A nanobody against a bacterial FAS1-like dehydratase domain

The nanobody covers a mostly helical surface of a bacterial FAS1-like dehydratase domain-containing protein, where charged and hydrophobic side chains lie together, bordered by loops and strands. All structures and outcomes here are model predictions, not experimental results.

Target: MEKTITLNAITEKEVELFRKATLTEAPEFPLTFATRFRELEFALLTDLKVDIQQLLHTDQSYVYHAPLKVGDVPEITTRIKENREKRGMQFVVLETLVKSGGELKITSEAQMVIRLKQGDSP

Starting nanobody: QVQLQESGGGLVQAGGSLRLSCAASGTDFRFGLYGWYRQAPGKEREFVATITSLGITNYADSVKGRFTISRDNAKNTVYLQMNSLKPEDTAVYYCAVILYWDPSRLYWGQGTQVTVSS

Numbering is sequential along each chain, not by an antibody scheme. Every swap is in the nanobody, and each variant is built on, and compared with, the best design so far.

1. Leu33Val+Leu54Phe changes a CDR1 leucine lying against the target's Phe42 and Ile52, and a CDR2 leucine that meets its Glu39. In terms of predicted binding, this is a step backward, and the starting design stays. No reliable pose emerges. Valine may be too short to reach the hydrophobic pair, but the two effects cannot be separated.

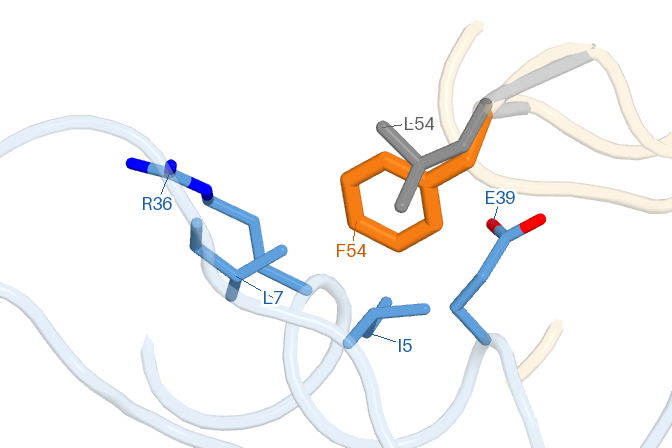
Leu54Phe, laid onto the earlier pose, near Ile5, Leu7, Arg36 and Glu39, with the old side chain gray, the new one orange and target residues blue. These views use one predicted model apiece and draw its polar contacts as dashes; the text follows the consensus of the predictions, so the two can differ.

2. Phe31Thr+Tyr100Leu removes two rings. In CDR1, Phe31 rests on the target's Thr35 and Arg36; in CDR3, Tyr100 lies across its Thr35, Arg38, Glu39 and Phe42, hydrogen-bonding to Glu39 and, through its backbone, Arg38. The computed verdict is strongly unfavorable, with no settled pose. Leucine offers neither a flat ring nor a hydroxyl, which plausibly contributes.

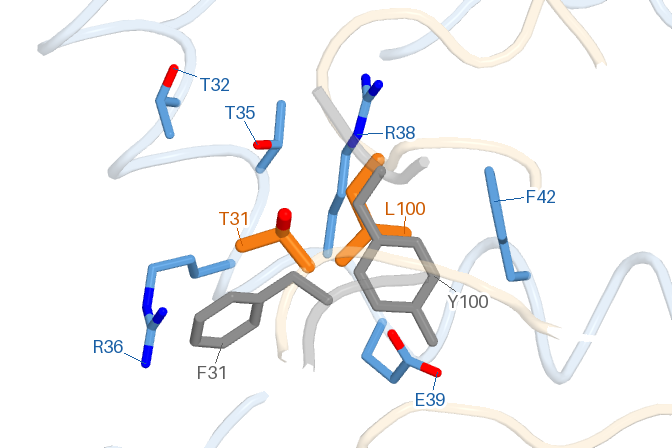
Tyr100Leu and Phe31Thr near the target's Thr35, Arg36, Arg38, Glu39 and Phe42.

3. Thr52Tyr+Tyr100Leu pairs the same CDR3 swap with replacement of a CDR2 threonine that hydrogen-bonds to the target's Glu39. This is predicted to weaken the interaction, and the pose is again uncertain. Both swaps disturb partners of Glu39, and suspicion falls on the recurring Tyr100Leu, though it is never tested alone.

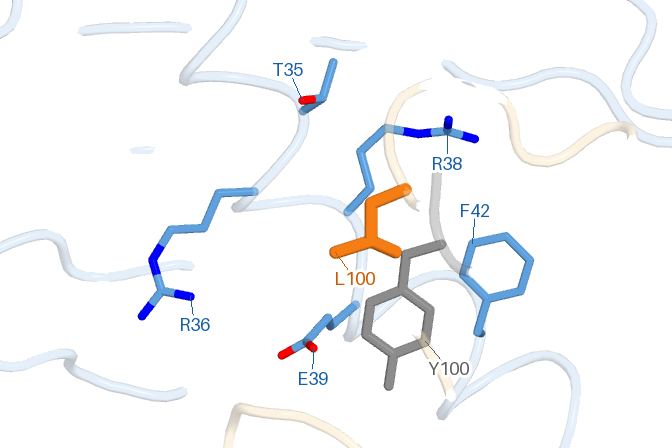
Tyr100Leu near the target's Thr35, Arg38, Glu39 and Phe42.

4. Gly55Phe+Asn58His alters CDR2, where Gly55 has no steady contact and Asn58 lies against the target's Thr46, hydrogen-bonding to its backbone. Predicted binding falls, and the model cannot place the nanobody with confidence. The loop may need glycine's flexibility, or histidine may miss the amide's bond.

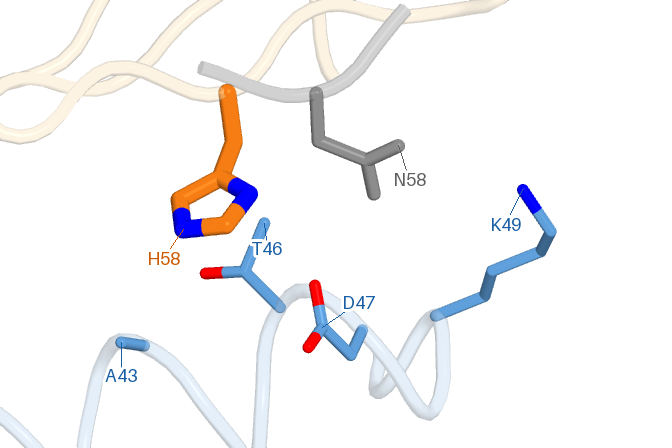
Asn58His near the target's Ala43, Thr46, Asp47 and Lys49.

5. Phe31Glu+Trp101Val replaces the phenylalanine on the target's Thr35 and Arg36, and a CDR3 tryptophan on its Leu31 and Thr35. The variant outperforms the starting design in the prediction, and both swaps are kept. Each new residue touches Thr35. The nanobody's Leu33, Tyr37 and Pro103 gain contact with the target's Thr46, Ile52 and His57 respectively, while Ser53 loses its side-chain bond to Glu39. Shedding bulk may let the nanobody settle better.

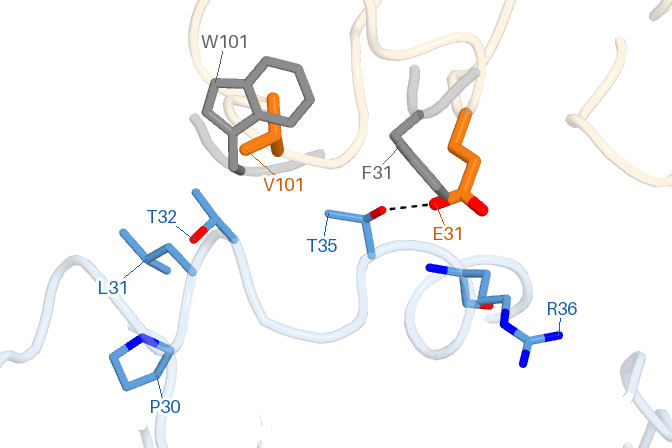
Phe31Glu and Trp101Val near the target's Leu31, Thr35 and Arg36.

6. Gly32Asn+Ile98Gln changes a CDR1 glycine with no regular partner and a CDR3 isoleucine against the target's Phe42 and Ile52. The nanobody is then expected to bind far more weakly, and has no dependable pose. A polar amide probably suits that hydrophobic patch poorly, though losing the glycine may also matter.

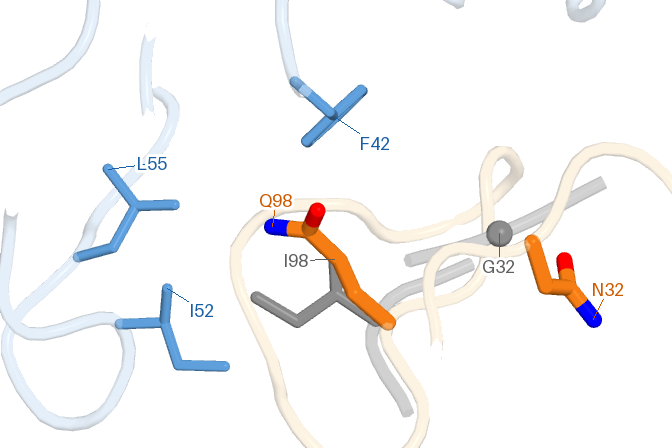
Ile98Gln and Gly32Asn, laid onto the earlier pose, near the target's Phe42, Ile52 and Leu55.

7. Ser53Asn+Leu106Gln replaces a CDR2 serine whose backbone bonds to the target's Glu39, and a CDR3 leucine on its Ile52 and Gln53. Modelled binding improves, and both swaps carry forward. Asn53 keeps the backbone bond and Gln106 hydrogen-bonds to the backbone of the target's Ile52, while framework Glu44 loses a salt bridge to its Lys117. This loop edge apparently accepts a neutral polar partner, but neither swap can claim the gain alone.

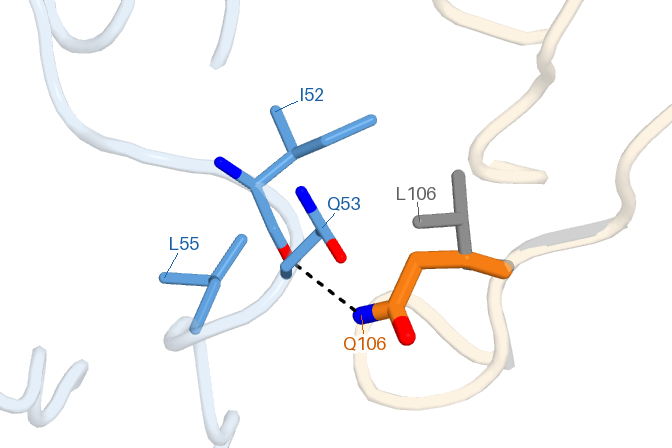
Leu106Gln near the target's Ile52, Gln53 and Leu55.

8. Tyr100Trp+Ser104Ile changes the tyrosine spanning the target's Thr35 to Phe42, and a CDR3 serine now bonded to the backbone of its His57. The predicted verdict is heavily against the pair, and no trustworthy pose remains. Both swaps trade a hydroxyl for bulk, so crowding and lost hydrogen bonds are both plausible.

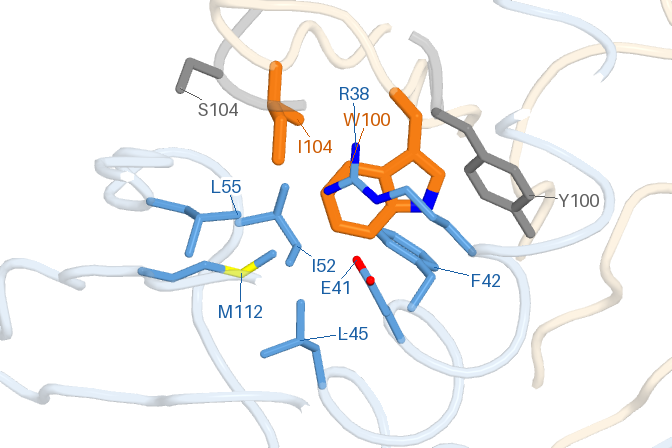
Tyr100Trp and Ser104Ile near the target's Arg38, Phe42, Ile52 and Leu55.

9. Thr50Arg+Gln106Glu puts charges in place of a CDR2 threonine touching the target's Thr46 and the glutamine bonded to its Ile52 backbone. This greatly weakens the computed interaction and leaves the pose unresolved. Arginine may not fit, and glutamate cannot donate a hydrogen bond to a backbone carbonyl as glutamine can.

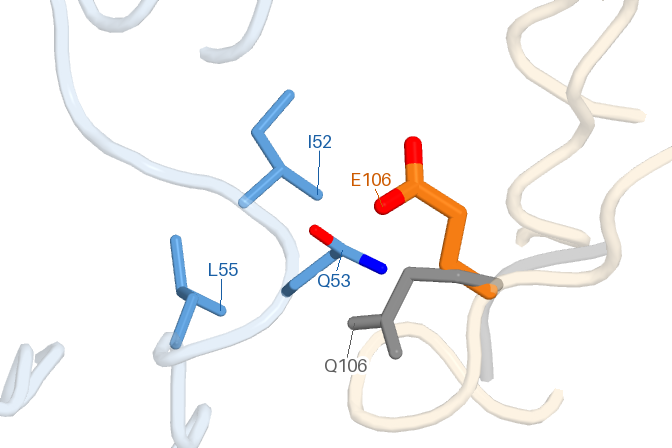
Gln106Glu near the target's Ile52, Gln53 and Leu55.

10. Asn53Ser+Val101Gly reverts the residue whose backbone holds the target's Glu39 and removes the side chain resting on its Thr35. Predicted binding drops sharply. Ser53 regains a side-chain bond to Glu39, but Gly101 has no lasting contact, and the nanobody's Glu31 loses its contacts with the target's Arg36. Lost packing and a looser CDR3 may outweigh the extra bond.

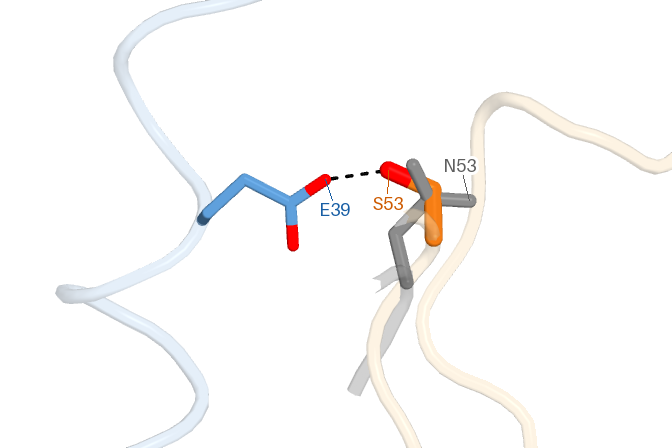
Asn53Ser beside the target's Glu39.

11. Asn58Thr+Ser104Thr replaces an asparagine that now bonds to the target's Asp47 and Lys49 as well as the Thr46 backbone, and the serine bonded to its His57 backbone. The variant falls far short in the prediction. Thr58 bonds only to Thr46, Thr104 merely grazes His57, and the nanobody's Glu31 and Tyr100 lose packing on the target's Arg36 and Arg38 respectively. Branched threonine seems unable to reproduce either geometry.

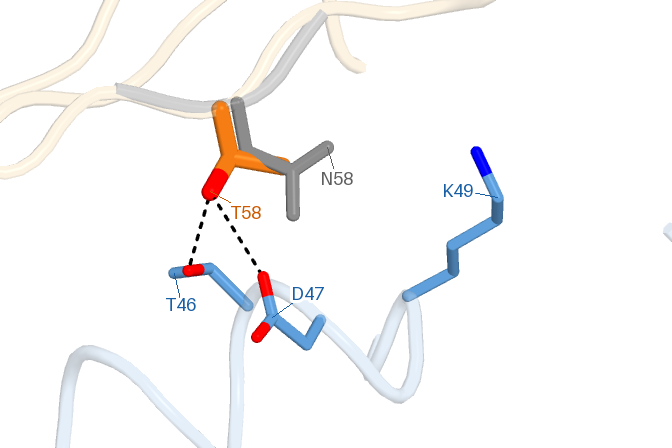
Asn58Thr near the target's Thr46, Asp47 and Lys49.

12. Leu54Phe+Pro103Ser changes the leucine on the target's Glu39 and a CDR3 proline against its Phe42 and His57. The nanobody is now expected to bind more strongly, and both swaps stay. Phe54 keeps the Glu39 contacts and reaches the target's Leu7 and Arg36, while Ser103 hydrogen-bonds to its Arg38 and His57. The nanobody's Phe29 also settles onto the target's Phe18, Ala21 and Thr22. This broader footprint probably outweighs losses at the nanobody's Glu31 and Tyr37, and makes Leu33Val the likelier problem in variant 1.

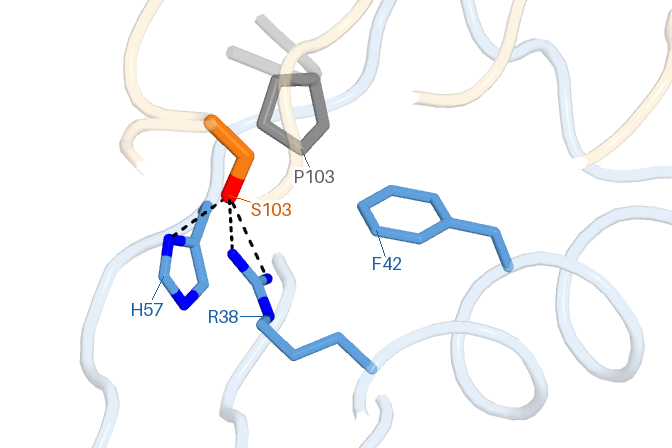
Pro103Ser near the target's Arg38, Phe42 and His57.

13. Phe54Met+Ser103Gln replaces the ring on the target's Leu7, Arg36 and Glu39, and the serine bonded to its Arg38 and His57. For predicted binding, this is a large step backward. Gln103 keeps those bonds and adds packing, but Met54 exchanges the target's Arg36 for Ile5, and the nanobody's Phe29 leaves its patch. That more distant loss may be the real cost.

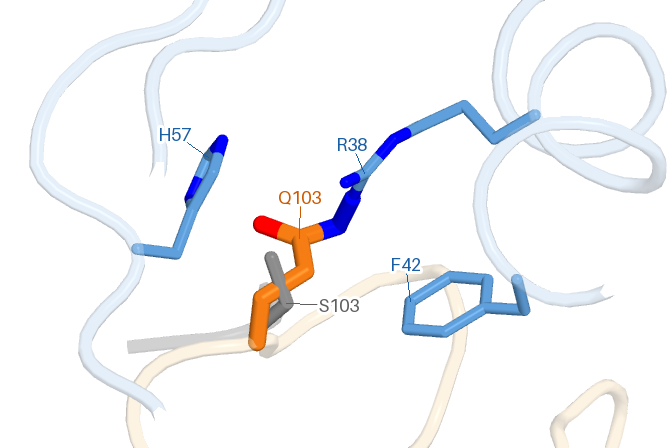
Ser103Gln near the target's Arg38, Phe42 and His57.

14. Gly55Asp+Ile98Val changes a glycine just brushing the target's Glu39 and the isoleucine on its Phe42 and Ile52. The computed verdict is very unfavorable. Both new residues keep the same partners, so their contacts explain little. Despite gains at Tyr37 and Gln106, the nanobody loses packing on the target's Thr35 and Arg36. Aspartate near Glu39 may be repelled, or valine may underfill the patch.

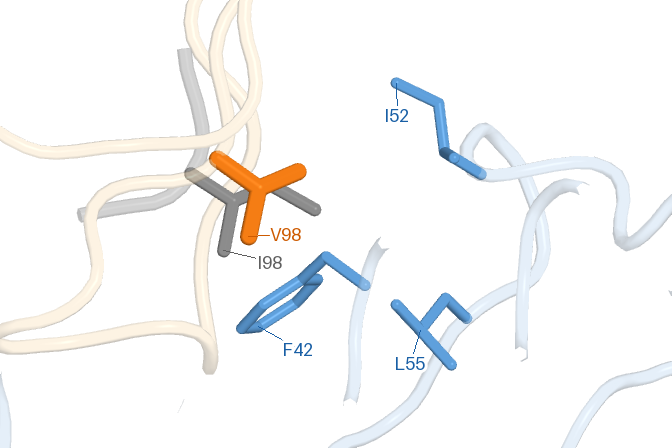
Ile98Val near the target's Phe42, Ile52 and Leu55.

15. Glu31Leu+Thr52Leu replaces a glutamate that now touches the target's Phe18 and forms a salt bridge with its Arg36, and the threonine that bonds to its Glu39 and touches Ala43. The modelled interaction weakens greatly. Both leucines pack against the target, but the salt bridge and hydrogen bond disappear, and the nanobody's Phe29 loses most of its hold. Hydrophobic contact seems a poor substitute beside these charges.

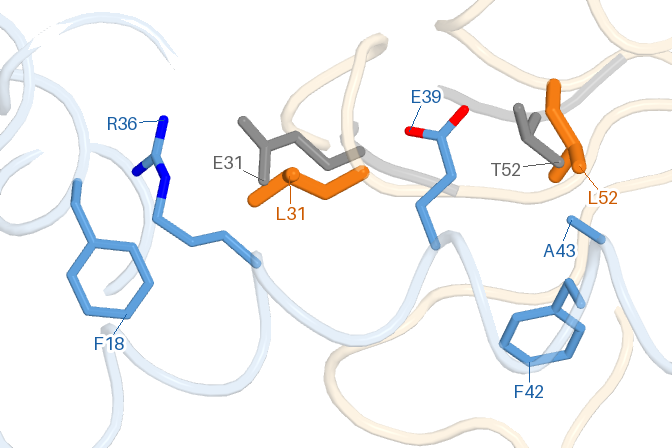
Thr52Leu and Glu31Leu near the target's Phe18, Arg36, Glu39, Phe42 and Ala43.

16. Thr52Tyr+Phe54Tyr changes the same threonine and the ring on the target's Leu7, Arg36 and Glu39. Predicted binding falls steeply. Tyr52 bonds to the backbone of the target's Phe42 and Ala43, but neither tyrosine bonds to Glu39, and Tyr54 leaves Leu7 and Arg36 for Ile5. The nanobody's Phe29 also detaches. The added bulk probably displaces CDR2, and new polar contacts elsewhere do not compensate.

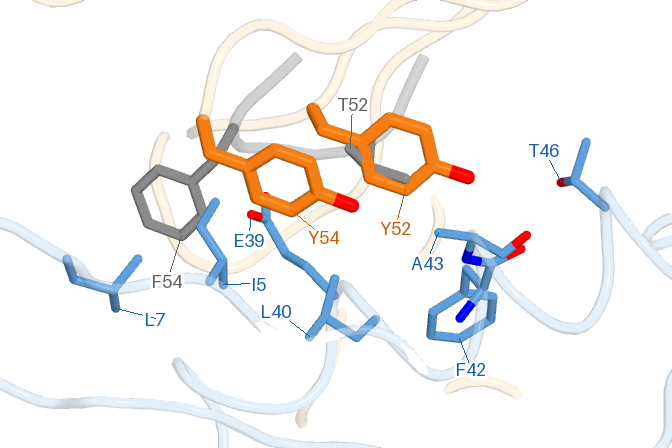
Thr52Tyr and Phe54Tyr near the target's Ile5, Leu7, Glu39, Phe42 and Ala43.

17. Asn53Thr+Gln106Leu replaces the asparagine whose backbone bonds to the target's Glu39 and the glutamine that touches and bonds to its Ile52. The variant outperforms the best design so far in the prediction, and is kept. Thr53 preserves the backbone bond, while Leu106 lies against the target's Ile52 and Gln53. The contacts do not clearly explain the gain, but leucine's return suggests that the glutamine's hydrogen bond is dispensable.

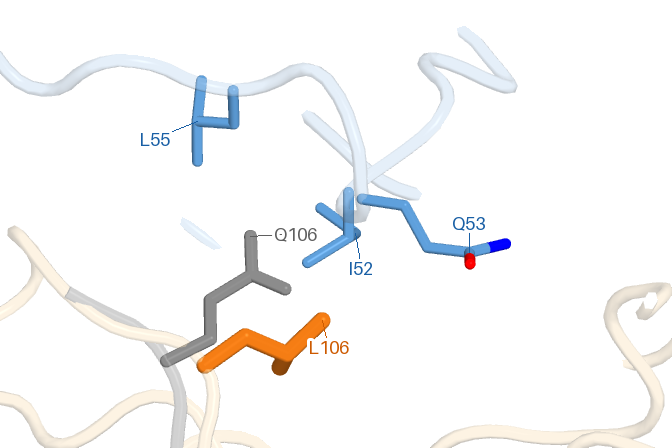
Gln106Leu near the target's Ile52, Gln53 and Leu55.

Variant 17 is the best overall, with a confidently modelled interface and far better predicted binding than the start. It carries Phe31Glu+Ser53Thr+Leu54Phe+Trp101Val+Pro103Ser.

Final nanobody: QVQLQESGGGLVQAGGSLRLSCAASGTDFREGLYGWYRQAPGKEREFVATITTFGITNYADSVKGRFTISRDNAKNTVYLQMNSLKPEDTAVYYCAVILYVDSSRLYWGQGTQVTVSS

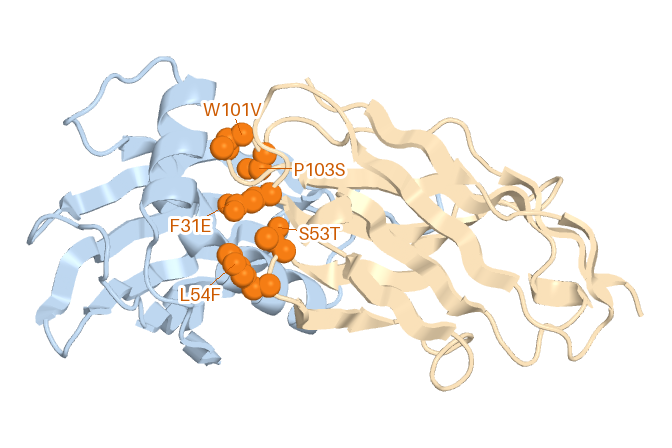
The final complex, with the target pale blue, the nanobody pale orange and side chains that differ from the start as orange spheres.

The predictions favor a binder that surrounds the target's Glu39 with hydrogen bonds, from Thr52, Tyr100 and the backbone at positions 53 and 54. They favor hydrophobic side chains at 33 and 98 over the target's Phe42, and leucine at 106 against its Ile52 and Gln53. Around the target's Arg36, they prefer glutamate at 31 and phenylalanine at 54, with Phe29 resting on its Phe18, Ala21 and Thr22. A modest valine at 101 suits the target's Thr35, serine at 103 suits its Arg38 and His57, and asparagine at 58 suits its Thr46.

Because the swaps come in pairs, individual preferences remain inferences. The predictions argue against replacing Tyr100, Ser104 or the glycines at 32 and 55, enlarging Thr52, shortening Leu33 or Ile98, stripping the side chain from 101, and placing charges at 50 and 106. They also discourage gaining local contacts at the cost of Phe29's patch or the bonds to the target's Glu39.